A binder for this site has to cover exposed hydrophobic side chains while accommodating the arginines and aspartates interspersed among them, on a surface built from helices and their neighboring loops. The target is a DUF1311 domain-containing protein from Boseongicola sp., and the binder is an antibody Fv.

Target sequence: MRFLLILALGFLSPFPVKADALLLEDFAVFQGVSDVSKNATGRAEIVACLQGTKTPRSCIGLLVRSCEDDAVACEAREASIWEHYGYDIYLALRRSLGGPDWIDEAHRRIGAEMVARCETASNEAVTSCQLREAAGRALDLRFALVAP

Starting design: VH: EVKLHQSGAELVNPGASVKISCKAPGYTDPVDIIEWVKQRPGHGLEWIGEILIFLGKTNYNEKFKDKATFTADTSSNTAYMQLSSLTSDDSAVYYCAKIEVRYWGQGTTVTVSS VL: DIELTQSPSSMYASLGERVTITCKASQDIKGFVNWFQQKPGKSPKTLIYHANILLDGVPSRFSGSGSGQDYSLIISSLEFEDMGIYYCLQLYKLPLTFGGGTKLELK

Computed backbone of the complex, before any changes:
């Protein structure tokens, strides 16, 4: 299962040039309006949600639903939290596989595709797209990490 | 300040084995990796290896692959390092850490009697 | 293995002084550098993650910079509580490797 998911992520195969591990600023493509120091509580709430559900996608928007700011700010903040969480999962998955170059290139390509999909949205729709895309990637990575 | 909790200090004879525990407080995130680190005066810090608790996947520093063995109990979020065939060179402080998520254990001093 | 060379190995500095500690890698490590502080008899405390990300609860006088093989930890205005040993750590490739440390003492 993990190999099939990884092959789907890196469909066109081996590269003659060694790819480098992504930096946070290259992985987190929806660059942040959020204060990293404020994200620690929000991440803990999301992780607790994921632990208590059989439907992980129901945890998307968890923080937005209790947010007191406008929708754009709330969505951007939660999207940033999902991007940082996804990055930590990417690093763990990379380590689990022995740091193969193809995973780094796959996730660079995935990030570029995420940006392209959200570029056609209005500002309200843009932050909703960003939240959905950031959370979706994090959840796909989480599934890949824990799959047998 | 959140820290990993390690088992207590060990005074042991040469040739014995010791098992150090490292319990992660208040989290069950499967992405967490537990790193094991050795610190001796004059020898700096050395990475022993790591374990992904939920997967049981291990990566060892080649220098320690015949010395250290990692295991984990996912139900209690506890990682273990067993050090075997102890010699005086194994006398050190041993840390567990979640270096990427920034928590360190308090350290476990192992003293191998001469 | 990737070697990390810290400079200086030790230094004296005055309160309020700007302090810079450097870490040079034997190859490009792509910003995969953590910085941590260790006080005598205490466990390490991470300050900086991924070269320049300040951890929650770490004072804003700490910052990190650098790219490629050359990285720096900067304390903009030294406080008494900043005394201790500072280490860099690379996370780019296994095995993880540490710098030799920089001992920071009050002048």

All structures here are modeled, and every effect on binding is a prediction rather than a measurement. Binder residues are marked HC (heavy chain) or LC (light chain), and unmarked residues belong to the target. Numbering runs sequentially along each chain. Each mutant is compared with the working design, the best sequence up to that point.

## Mutant 1: HC D29G

HC D29G, in CDR-H1, is predicted to weaken binding. In the starting design, HC Asp29 forms a salt bridge with Arg43, lies against Val47 and Tyr85, and hydrogen-bonds to that tyrosine. Glycine has no side chain to do this work and may also loosen the loop. The mutant cannot be placed reliably on the target, so this explanation rests on the original contacts alone. The aspartate stays.

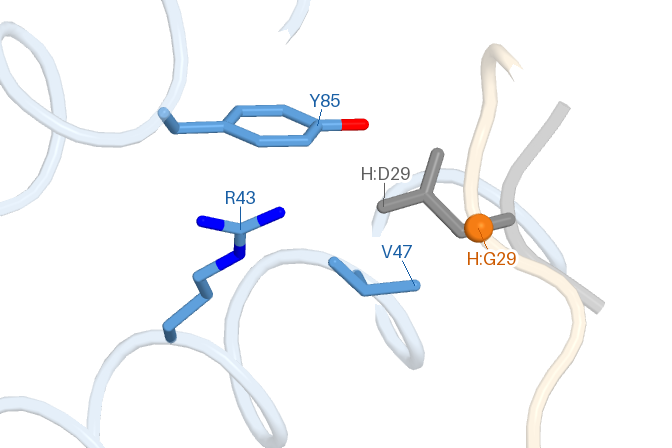
HC D29G overlaid on the earlier pose, with the old side chain in gray, the new residue in orange and target Arg43, Val47 and Tyr85 in blue. The close-ups each come from a single predicted structure, whose polar contacts are dashed; the discussion ignores those that don't recur across predictions.

## Mutant 2: HC T28V

The neighboring edit HC T28V is predicted to be tolerated. HC Thr28 only grazes Gln51, whereas the valine hydrogen-bonds to it through the backbone, an interaction that needs no particular side chain. Elsewhere, LC Phe32 gains contact with Arg94 and LC His50 engages Leu23 and hydrogen-bonds to Tyr87, while LC Tyr92 loses Asp20 and Ala21. These changes may offset one another, and the edit is not kept.

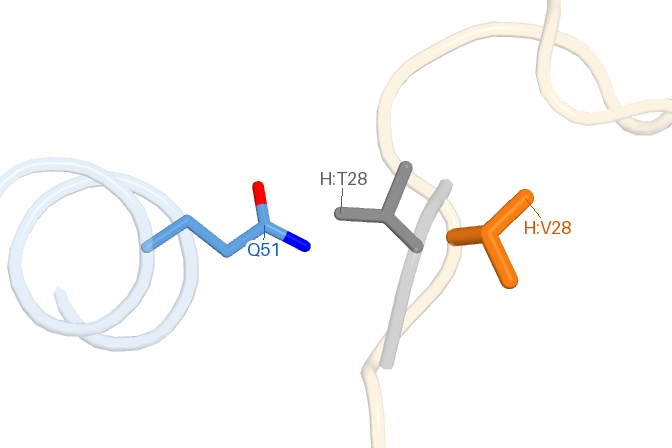
HC T28V beside target Gln51.

## Mutant 3: HC E50M

HC E50M, in CDR-H2, comes out ahead in the prediction. The glutamate both rests against Arg95 and forms a salt bridge with it. Methionine preserves the packing without the charge, and HC Asn59 gains a hydrogen bond to the Arg95 backbone. Because HC Glu35 and HC Glu100 already pair with this arginine, a further carboxylate may cost more to bury than it returns, while a flexible nonpolar chain suits the arginine's aliphatic stem. The edit enters the working design.

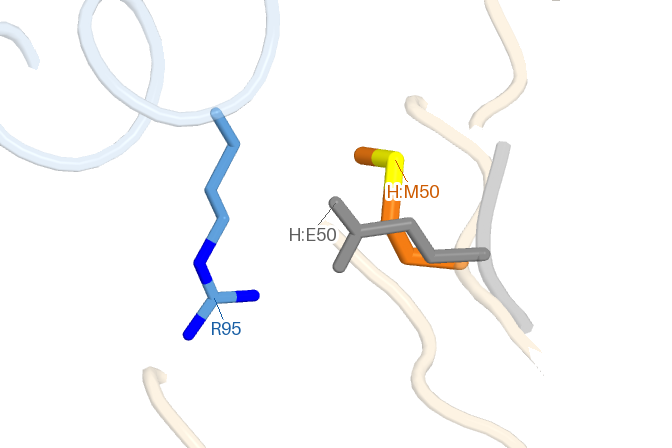
HC E50M with target Arg95.

## Mutant 4: LC G31D

With LC G31D, in CDR-L1, the design comes out behind in the prediction. Glycine and aspartate alike make only marginal contact with Leu23, but the adjacent LC Phe32 loses its contact with Leu22. One plausible cost is an unpaired charge beside a hydrophobic patch; another is the loss of glycine's backbone freedom. LC Gly31 is retained.

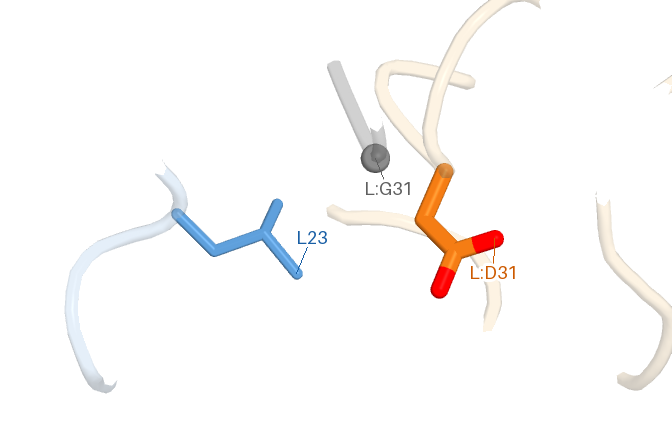
LC G31D near target Leu23.

## Mutant 5: HC T28V/LC K93R

The pair HC T28V/LC K93R is predicted to be damaging. The backbone hydrogen bond from HC position 28 to Gln51 is now present with either threonine or valine. In CDR-L3, LC Lys93 forms a salt bridge with Asp101. Arginine keeps that bridge and adds a hydrogen bond to the Gly99 backbone, but also brings its positive charge close to Arg94. Repulsion is a reasonable suspect, since HC T28V alone is tolerated, although that result comes from an earlier background. Neither edit is carried forward.

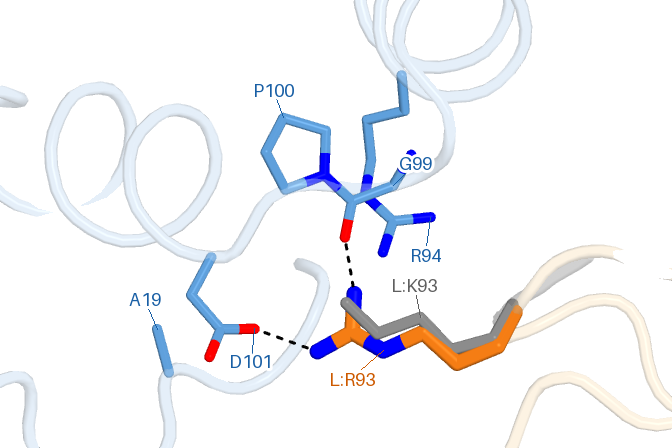
LC K93R among target Arg94, Gly99 and Asp101.

## Mutant 6: HC P30V

HC P30V is predicted to strengthen binding greatly. This CDR-H1 proline contacts Val146, whereas valine lies against both Leu145 and Val146, near the target's C-terminus. The branched side chain probably covers this hydrophobic patch more completely, and removing the proline ring may also let the loop settle more favorably. The working design now carries HC P30V/E50M.

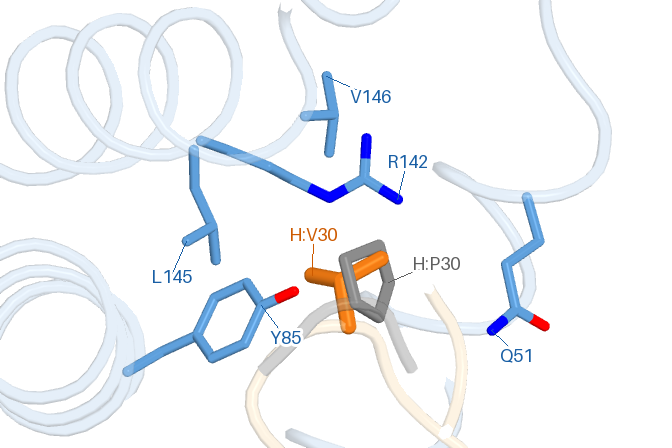
HC P30V with target Gln51, Tyr85, Arg142, Leu145 and Val146.

## Mutant 7: HC Y27L/F54M

Together, the edits HC Y27L/F54M are predicted to be advantageous. Neither tyrosine nor leucine at HC position 27, in CDR-H1, has a persistent contact with the target. In CDR-H2, HC Phe54 brushes Gln51, and methionine loses even that. The other changes are on the light chain, where LC Lys30 and LC Tyr92 come to rest against Leu22 as packing with Asp20 and Ala21 is lost. An indirect effect on loop shape is possible, but the contacts do not explain the gain, and neither edit can be credited alone. Both join the working design.

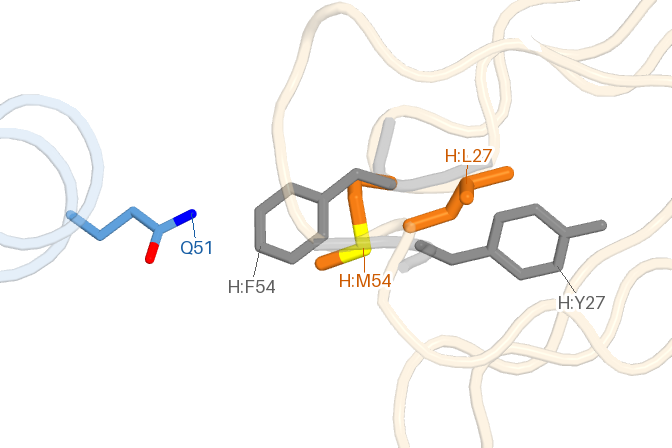
HC Y27L/F54M shown with target Gln51.

## Mutant 8: HC V31L/LC Y92H

HC V31L/LC Y92H comes out level in the prediction. HC Val31 contacts Ile89, and the longer leucine also reaches Tyr85 and Asp88. In CDR-L3, LC Tyr92 lies against Leu22 and hydrogen-bonds to Arg94 through its own backbone; histidine still bonds to Arg94 but gives up Leu22. Among the surrounding changes, HC Leu52 replaces HC Val30 against Leu145, and LC Leu94 leaves Arg95. Contacts seem to be redistributed without net benefit, and the working design is unchanged.

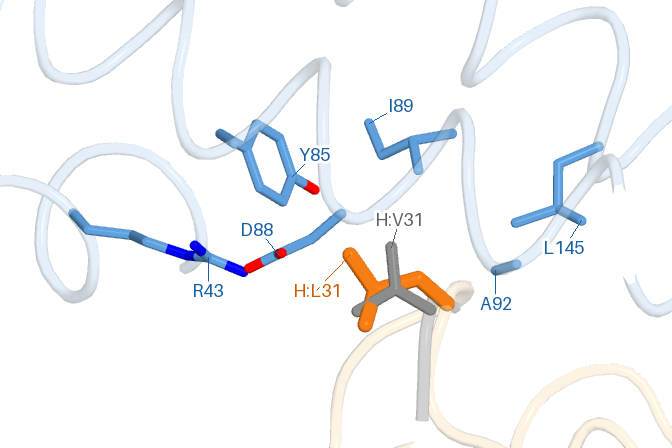
HC V31L surrounded by target residues including Tyr85, Asp88, Ile89 and Leu145.

## Mutant 9: HC L55F/N59H

The CDR-H2 pair HC L55F/N59H is predicted to weaken binding severely. HC Leu55 spans Leu145 and Val146, but phenylalanine retains only Val146. HC Asn59 hydrogen-bonds to the backbone of Arg95 and Ser96, which histidine merely skims. In addition, HC Lys57 abandons the backbone of Leu145 and Ala147 for Ser96, and LC Tyr92 loses Leu22. The bulkier rings appear to disturb a closely fitted loop, though their separate contributions are unknown. Both edits are discarded.

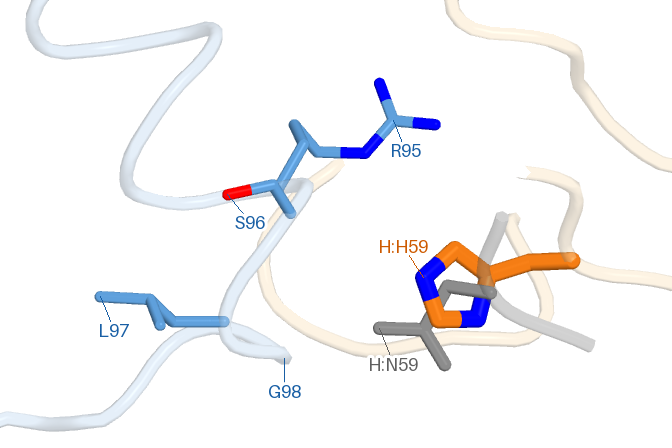
HC N59H alongside target Arg95, Ser96, Leu97 and Gly98.

## Mutant 10: HC V30I

Predicted binding is essentially unchanged by HC V30I. In the working design, HC Val30 now sits against Arg142 as well as Leu145 and Val146, and isoleucine touches the same residues. New contacts from HC Val31 to Asp88 and from LC Lys30 to Asp20 bring no evident advantage. The site seems to accept either β-branched side chain, with little to gain from the extra carbon. Valine remains.

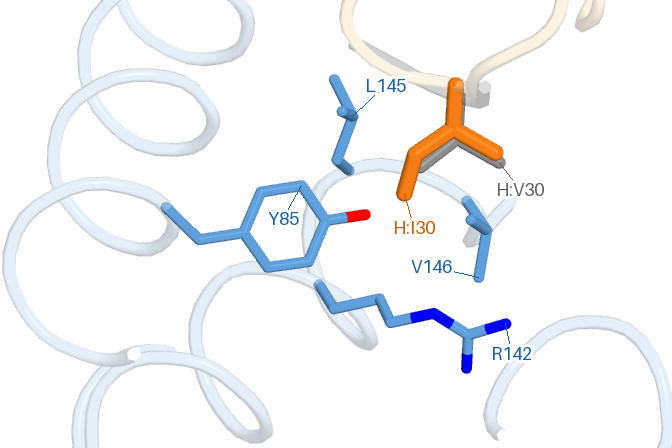
HC V30I with target Tyr85, Arg142, Leu145 and Val146.

## Mutant 11: HC I33V/LC Y92K

HC I33V/LC Y92K is predicted to be tolerated. In CDR-H1, HC Ile33 rests on Ala92 and Arg95, which the shorter valine scarcely reaches. Lysine at LC position 92 keeps the backbone hydrogen bond to Arg94, adds a hydrogen bond to the Gly99 backbone and forms salt bridges with Asp101 and Asp104. However, its charge lies near Arg94, and the light chain loses packing against Leu22 and Leu91. The polar gains plausibly balance the repulsion and lost hydrophobic contact. Neither edit is adopted.

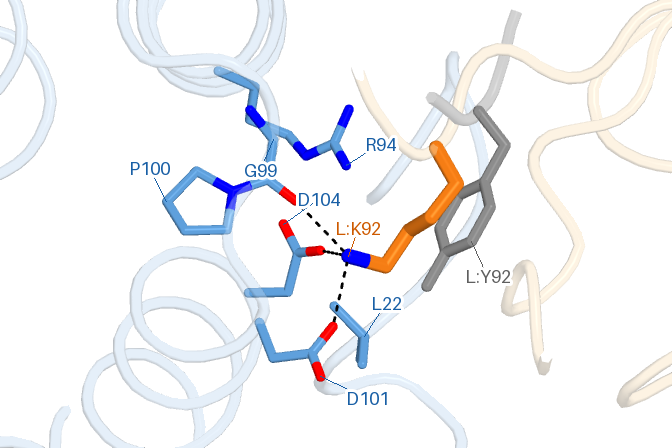
LC Y92K among target Leu22, Arg94, Gly99, Asp101 and Asp104.

## Mutant 12: HC D29F/L55Y

HC D29F/L55Y comes out far behind in the prediction. Phenylalanine at HC position 29 contacts Val36, giving up the aspartate's fit against Val47 and Tyr85 and its hydrogen bond to the latter. Its neighbors also lose ground: HC Thr28 no longer bonds to Gln51, and HC Val30 leaves Arg142 and Leu145. Tyrosine at HC position 55 preserves the leucine's contacts with Leu145 and Val146. This pattern suggests a disrupted CDR-H1, consistent with the result for HC D29G, but a cost from the tyrosine cannot be excluded. The pair is dropped.

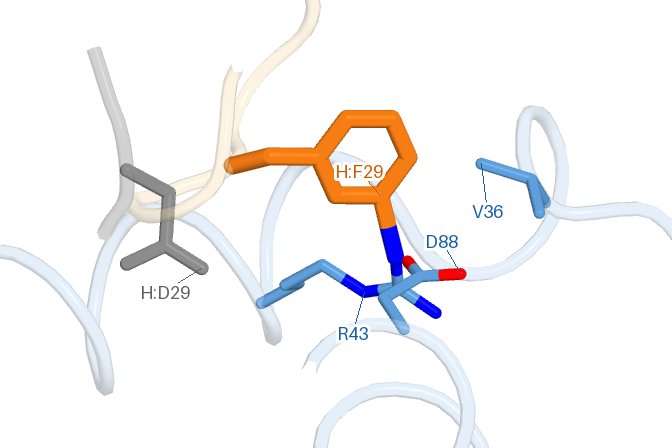
HC D29F, with the old binder overlaid on the new pose, near target Val36, Arg43 and Asp88.

## Mutant 13: LC F32S

In the prediction, LC F32S comes out about even with the working design. This CDR-L1 phenylalanine covers Leu22, Leu23 and Leu91, whereas serine makes no lasting contact, and LC Lys30 also loses Leu22. The contacts do not explain why so much packing can go without penalty; this patch may contribute less than its appearance suggests. LC Phe32 is kept.

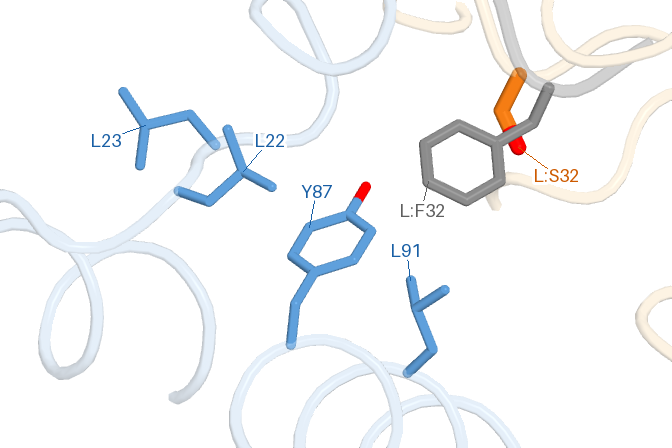
LC F32S facing target Leu22, Leu23, Tyr87 and Leu91.

## Mutant 14: HC K57A

HC K57A, in CDR-H2, is predicted to be highly damaging. The lysine hydrogen-bonds to the backbone of Leu145 and Ala147 at the end of a helix, where exposed carbonyls generally suit a positively charged donor. Alanine has no stable contact, and the binder shifts on the target. HC Val30 loses Arg142, while LC Lys30 and LC Tyr92 lose Leu22. The lysine therefore probably helps fix the orientation of the whole Fv, and it stays in place.

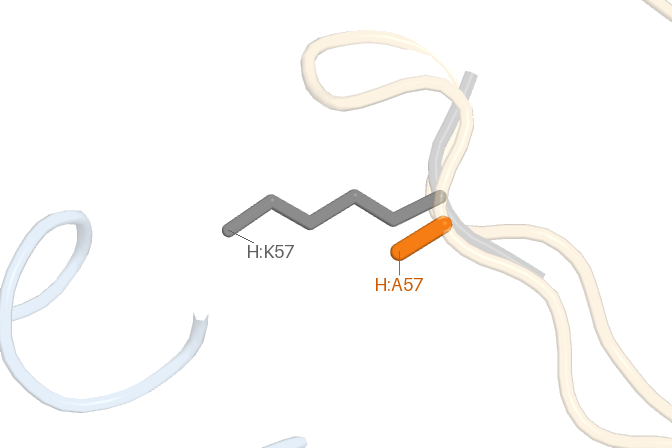
HC K57A, with the old binder overlaid on the new pose and no target residue near enough to be drawn.

## Final design and site preferences

The best design overall carries HC Y27L/P30V/E50M/F54M with an unchanged light chain. It is predicted to bind far more strongly than the starting design, and its interface is modeled with confidence.

Final design: VH: EVKLHQSGAELVNPGASVKISCKAPGLTDVVDIIEWVKQRPGHGLEWIGMILIMLGKTNYNEKFKDKATFTADTSSNTAYMQLSSLTSDDSAVYYCAKIEVRYWGQGTTVTVSS VL: DIELTQSPSSMYASLGERVTITCKASQDIKGFVNWFQQKPGKSPKTLIYHANILLDGVPSRFSGSGSGQDYSLIISSLEFEDMGIYYCLQLYKLPLTFGGGTKLELK

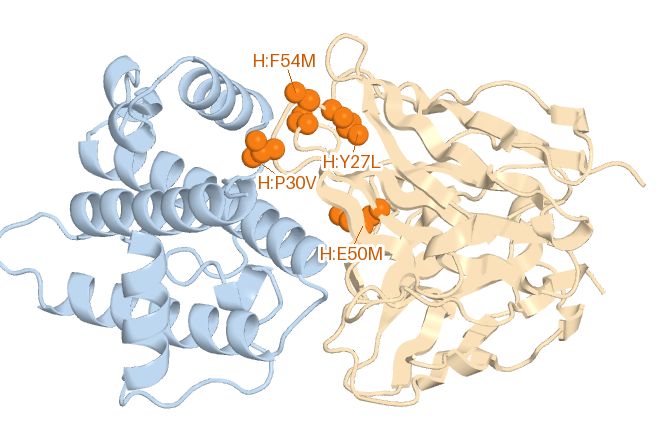
The final complex, with the target in pale blue, the binder in pale orange and the side chains that differ from the start as orange spheres.

The predictions favor an interface carried mainly by CDR-H1 and CDR-H2. The patch at Leu145 and Val146 is best served by aliphatic side chains: valine or isoleucine at HC position 30, alongside HC Leu55. Polar anchors flank it, with HC Lys57 bonding to the backbone at the helix end, HC Asp29 to Tyr85, and HC Asn59 to the backbone of Arg95 and Ser96. Around Arg95, the favored arrangement keeps the salt bridges from HC Glu35 and HC Glu100, which no mutant tests, and places a neutral methionine at HC position 50.

The light chain appears more permissive at LC positions 32 and 92, although no substitution tried there brings a predicted gain. The predictions argue against truncating HC Asp29 or HC Lys57, keeping proline at HC position 30, or placing aspartate at LC position 31. On the less direct evidence of paired edits, they also disfavor aromatic rings at HC positions 29, 55 and 59, and an arginine at LC position 93 next to the target's Arg94.